# Redesigning a minibinder against a bacterial thiamine-binding domain protein

The target is a bacterial thiamine-binding protein domain-containing protein.

Target sequence: MKVIVDFCLVPIGVGVSVSKYIAECEKILAEAGLKTQLHAYGTNIEGDWEDVFKAIQRCHERVHEMGAPRISSTIRLGTRTDREQTMEDKVRSVQEKLQVT

Starting minibinder: SMSPEEAAREREEVVELKEATYRLAAEGGSAEELERWARRARRLIREVQSPEARRYVRQFYRVLAEELEEVRAREAAS

All structures and binding outcomes here are computed predictions, not measurements.

1. Swapped into the starting design, our first reference, R11K+K18Y+R55K sharply impairs predicted binding. In the reference, R11 and K18 on binder helix 1 rest against target Y41, K18 hydrogen-bonds to the backbone of target A40 and Y41, and R55 on helix 3 forms a salt bridge with target D6. The variant cannot be placed reliably. K18Y is the biggest chemical change, but its effect is not isolated.

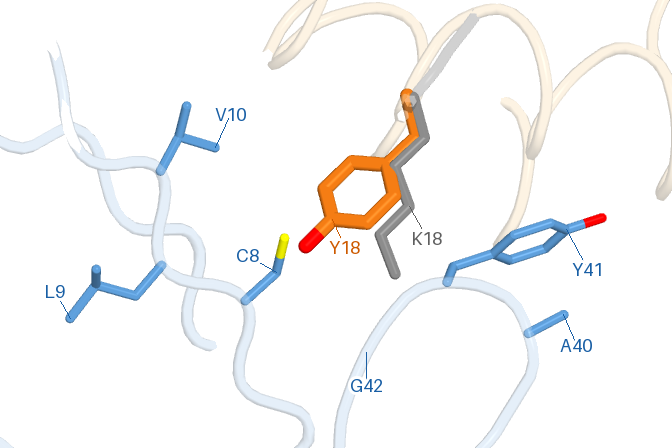
K18Y overlaid on the reference pose near target A40 and Y41, with the old side chain gray, the new one orange and target residues blue. Here and below, any dashes link polar atoms that lie close in one sampled model; the text goes by what most predictions agree on, which may be fewer bonds.

2. If R11Y+K18M+A26I were made, binding would probably be severely compromised. No dependable pose emerges, so we can only reason from the old contacts. Methionine cannot supply the side-chain hydrogen bonds of binder K18, and isoleucine may crowd the spot where binder A26 pairs its backbone with target V14 and G15.

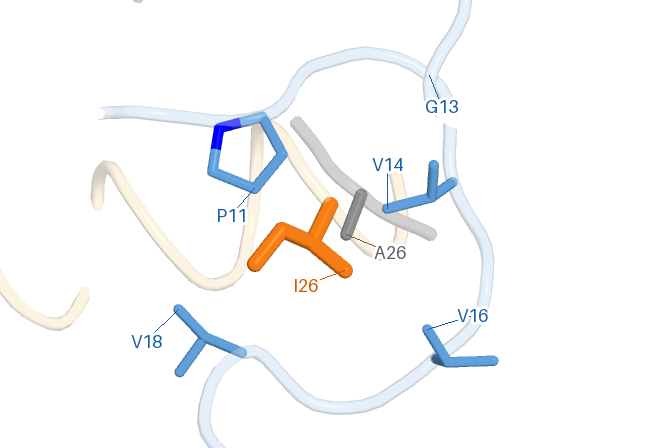
A26I beside target G13, V14 and V16.

3. Checked in silico, E10T+K18M+E27N looks like a major downgrade. In the reference, binder E10 only grazes target Y41, while binder E27 leans on target V16. The new contacts are uncertain. Every variant so far removes K18, which suggests its hydrogen bonds matter, although it never changes alone.

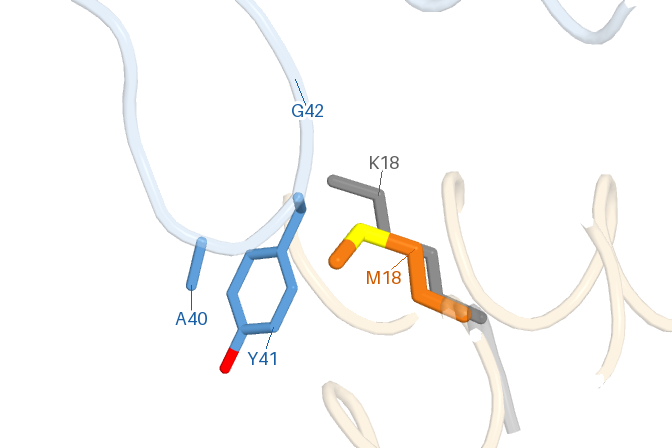
K18M near target A40, Y41 and G42.

4. A26I+E27F+E67V weakens modelled binding. Binder I26 trades backbone hydrogen bonds for packing against target P11, G15, V18 and Y21, and F27 hardly reaches the target loop. On helix 3, V67 gives up the salt bridge to target R70. The added nonpolar contact, including binder V63 on target V10, apparently does not repay these losses.

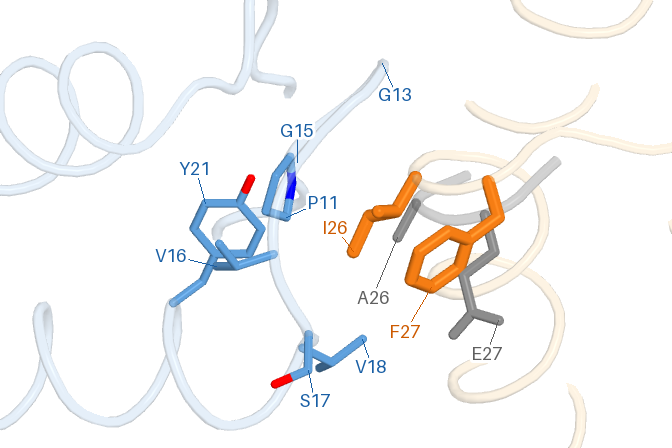
A26I and E27F with target P11, G15, V16, V18 and Y21.

5. In the R11I+Y22W variant, predicted binding is weaker than in the reference. Y22 on helix 1 sits among target C8, V10, P11, V18 and I22 and hydrogen-bonds to the target L9 backbone. Tryptophan keeps only V10, V18 and I22, so it may fit this nonpolar patch less well. The shorter binder I11 also loses most of its contact with target A40 and Y41.

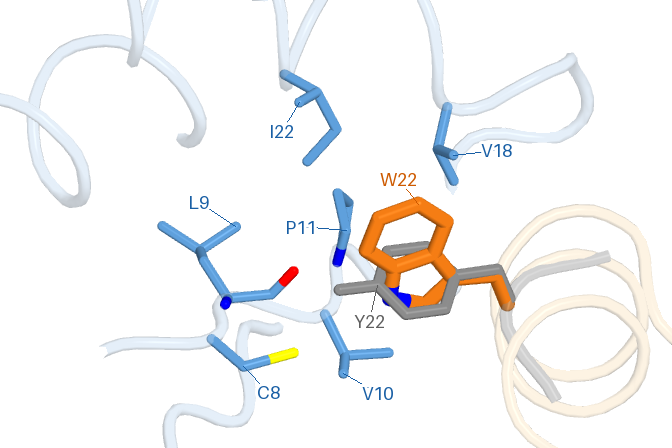
Y22W among target V10, P11, V18 and I22.

6. With R55F+Q59E, computed binding comes out much stronger, and this becomes the reference. Binder F55 loses the salt bridge to target D6 but lies across target strand residues D6, T74, I75 and R76. It also removes a positive charge beside R76, plausibly relieving repulsion. Binder E59 hydrogen-bonds to target S72 and stays against T74, while binder E52 gains a hydrogen bond to target H39. Either replacement could drive the gain.

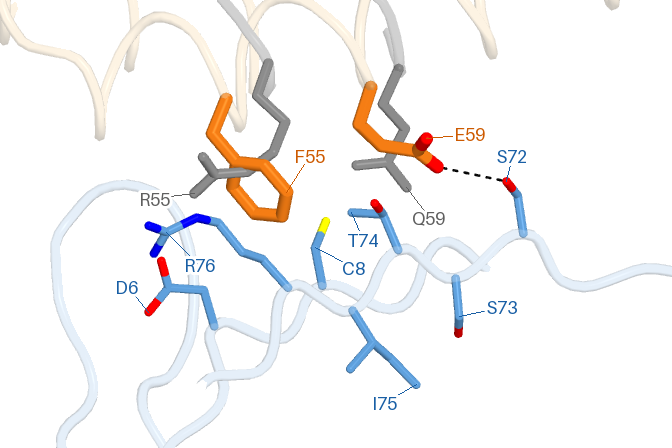
R55F and Q59E against target D6, S72, T74 and R76.

7. Introduced into the new reference, A26I+Y56N greatly impairs predicted binding. Y56 on helix 3 normally nestles against target D6, C8, H39, Y41 and G42, and a small, polar asparagine probably cannot cover that surface. With no trustworthy pose and A26I also present, the blame cannot be divided.

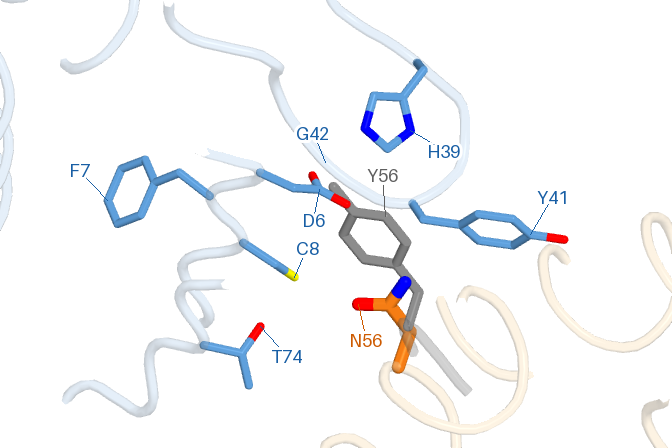
Y56N near target D6, C8, H39 and Y41.

8. If R11E+Y22F+E52H were made, binding would probably be about the same, so the reference stays. Binder F22 loses the hydrogen bond to target L9 but remains on the nonpolar patch, and binder E11 keeps only target A40. Binder H52 hydrogen-bonds to target D6 and rests against H39 and Y41. Gains and losses may simply cancel.

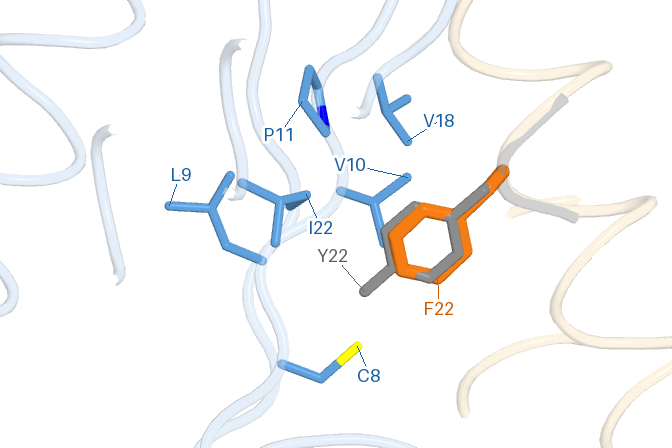
Y22F with target C8, L9, V10 and V18.

9. Evaluated computationally, Y22D+A26G+F55W looks like a steep downgrade. The variant has no reliable placement to inspect. On chemical grounds I suspect Y22D, which replaces a ring with a short, charged side chain facing target V10, V18 and I22, where shedding water would be costly.

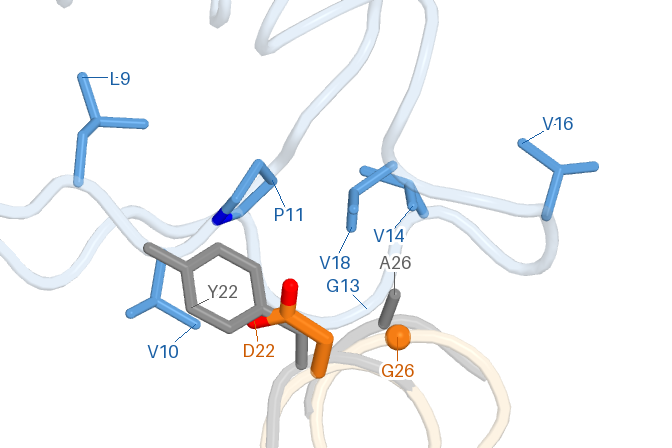
Y22D and A26G overlaid on the reference pose near target V10, V14 and V18.

10. E10D+E67N is predicted to weaken binding greatly. Binder position 10 only brushes target Y41 before and after. The clearer change is at binder 67, where neutral asparagine loses the salt bridge to target R70 and scarcely meets I12. Leaving R70 short of an acidic partner is the likely cost, despite a new hydrogen bond from binder R62 to target S72.

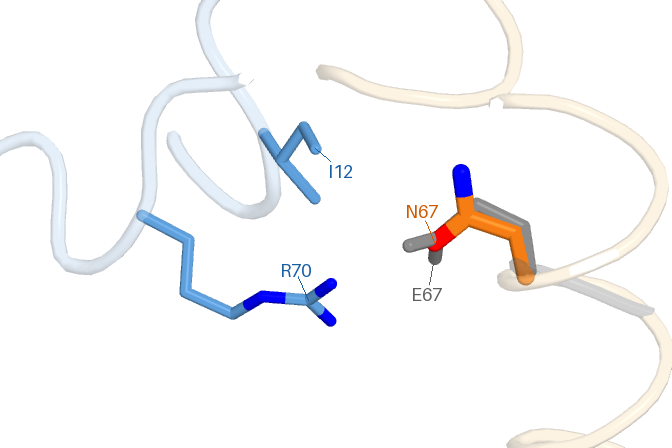
E67N with target I12 and R70.

11. In the E10I+E27W+A53I+F55W variant, binding is expected to be far weaker than in the reference. Binder A53 normally sits against target Y41, and binder F55 against the target strands, so enlarging both might overfill the interface. That remains a guess, because the variant's position is unresolved.

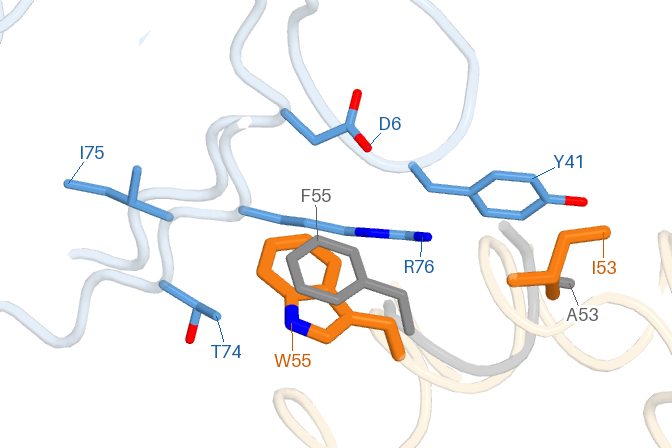
F55W and A53I near target Y41, T74 and R76.

12. With E27K+Y56F, modelled binding comes out weaker than for the reference. Binder K27 still leans on target V16. Binder F56 keeps the ring's packing and adds target T74, but without a hydroxyl it cannot hydrogen-bond to target H39. Binder E52 also loses its bond to H39, and binder V63 leaves target V10, so several small losses may add up.

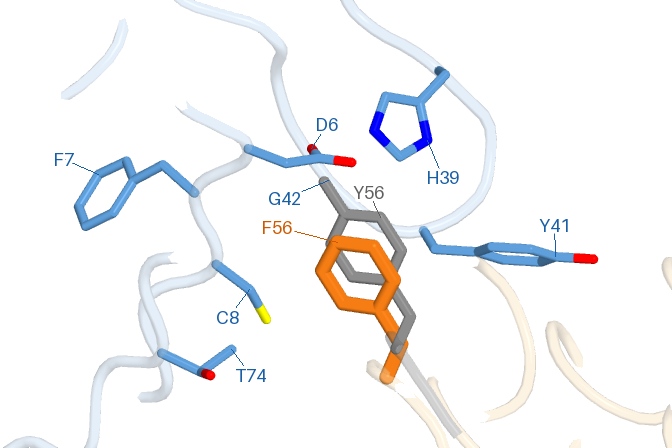
Y56F among target D6, H39, Y41 and T74.

13. Placed in the reference, Y22F+V48Q+Q49R strongly impairs computed binding. Binder F22 again loses the hydrogen bond to target L9, but that is tolerated in round 8. Binder loop positions 48 and 49 make no lasting target contact before or after. The contacts do not explain a drop this large, though an effect on the binder's own fold is possible.

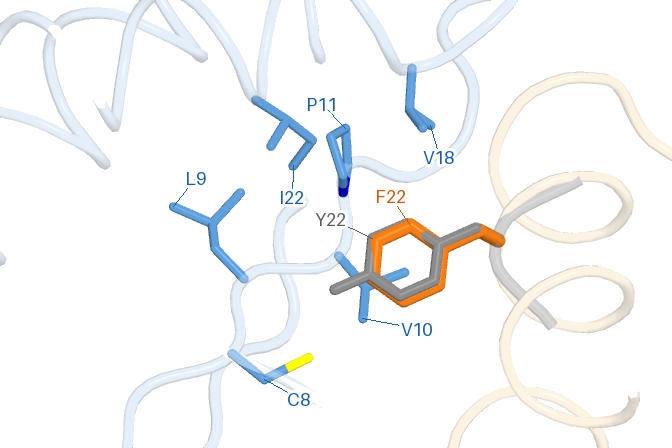
Y22F beside target C8, L9, V10 and V18.

14. If F55L+E59H were made, binding would probably be little changed, and the reference is kept. Binder L55 retains target D6 and R76 but loses T74 and I75. Binder H59 preserves the hydrogen bond to target S72 and lies along S72, S73 and T74. This suggests that a nonpolar 55 paired with a hydrogen-bonding 59 matters more than their exact identities.

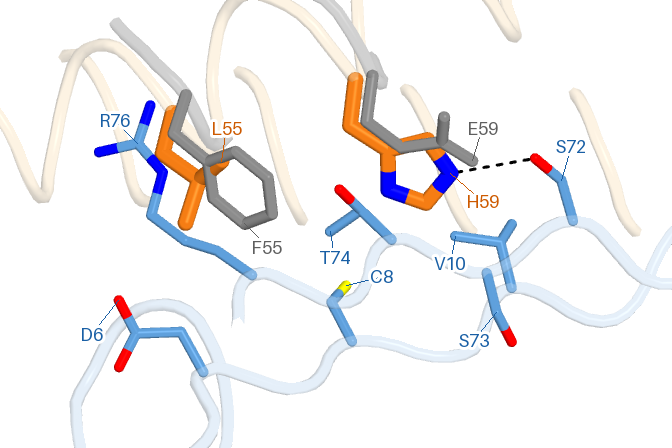
F55L and E59H against target D6, S72, T74 and R76.

15. Checked in silico, F55D+V63M looks like a large downgrade. No credible pose is found. Aspartate at binder 55 would remove the nonpolar cover from the target strands and put a negative charge near target D6. Methionine at binder 63 could also disturb the contact with target V10.

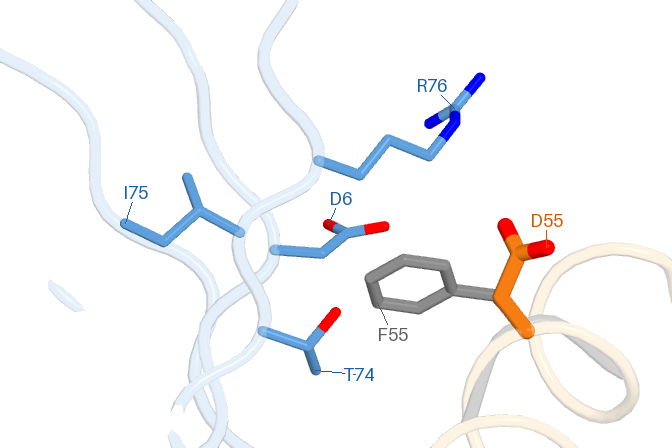
F55D overlaid on the reference pose near target D6, T74, I75 and R76.

16. Y22F+A26G+R42E+Y56W strengthens predicted binding, and all four replacements enter the reference. Binder W56 spans target D6, C8, H39, Y41 and T74, its larger ring perhaps offsetting the lost hydrogen bond to H39. Binder F22 covers the whole nonpolar patch, G26 keeps the backbone bonds to target V14 and G15, and E42 on helix 2 makes no persistent target contact. Binder E52 now forms a salt bridge with target R76. No single replacement can claim the credit.

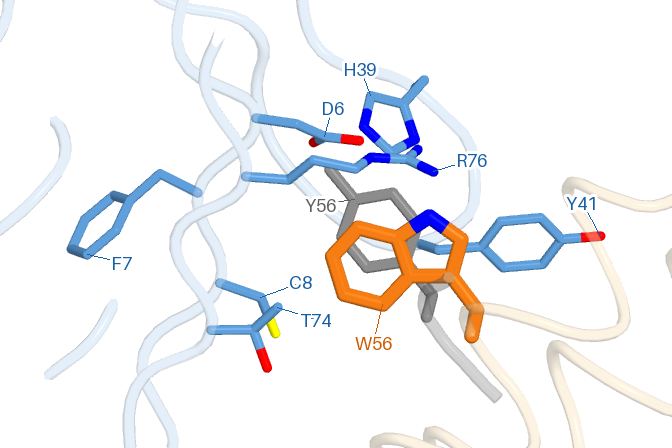
Y56W among target D6, C8, H39, Y41 and T74.

17. In the E27R+E67L+V71A variant, modelled binding is stronger than in the reference, which it replaces. Binder R27 stays against target V16 and adds a backbone-to-backbone hydrogen bond with G15. Binder L67 drops its salt bridge, but unlike in round 10, binder E66 and E70 both pair with target R70, which probably compensates. Binder position 71 has no regular target contact either way.

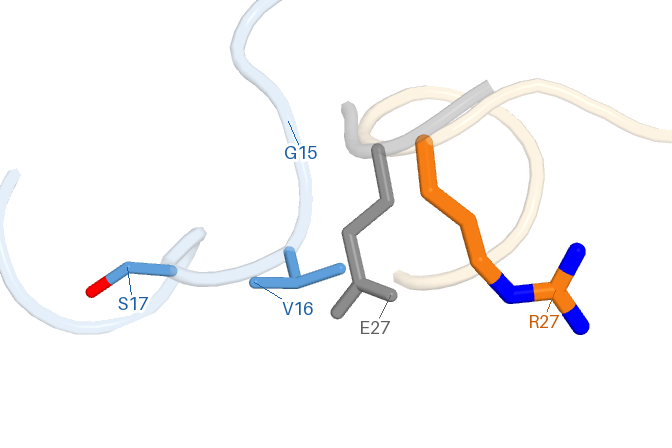
E27R beside target G15, V16 and S17.

The best design overall is the round 17 variant, carrying Y22F+A26G+E27R+R42E+R55F+Y56W+Q59E+E67L+V71A. Its interface is modelled with confidence, and it is predicted to bind far better than the start.

Final sequence: SMSPEEAAREREEVVELKEATFRLAGRGGSAEELERWARRAERLIREVQSPEARFWVREFYRVLAELLEEARAREAAS

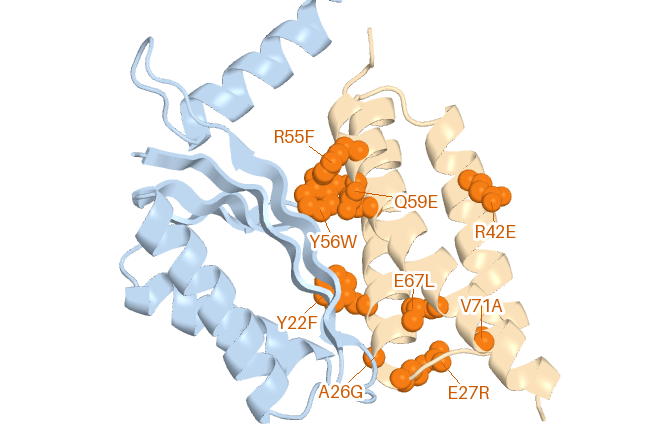
The final complex, with the target pale blue, the binder pale orange and side chains that differ from the start as orange spheres.

On binder helix 1, the predictions favor phenylalanine or tyrosine at 22 for the patch around target V10, V18 and I22. They also favor a small residue at 26, whose backbone can pair with target V14 and G15, and keeping K18 for its hydrogen bonding to the target backbone at A40.

On helix 3, they favor phenylalanine or leucine at 55 beside target R76, tryptophan or tyrosine at 56 against target C8, H39 and Y41, and a hydrogen-bonding residue at 59 for target S72 or T74. Target R70 appears to want an acidic partner, which can come from binder 67 or from 66 and 70.

The predictions disfavor aspartate at binder 22 or 55, tryptophan at either, isoleucine at 26, a small polar residue at 56, and leaving target R70 unpaired. Since every round combines replacements, each of these preferences is an inference from the pattern across variants.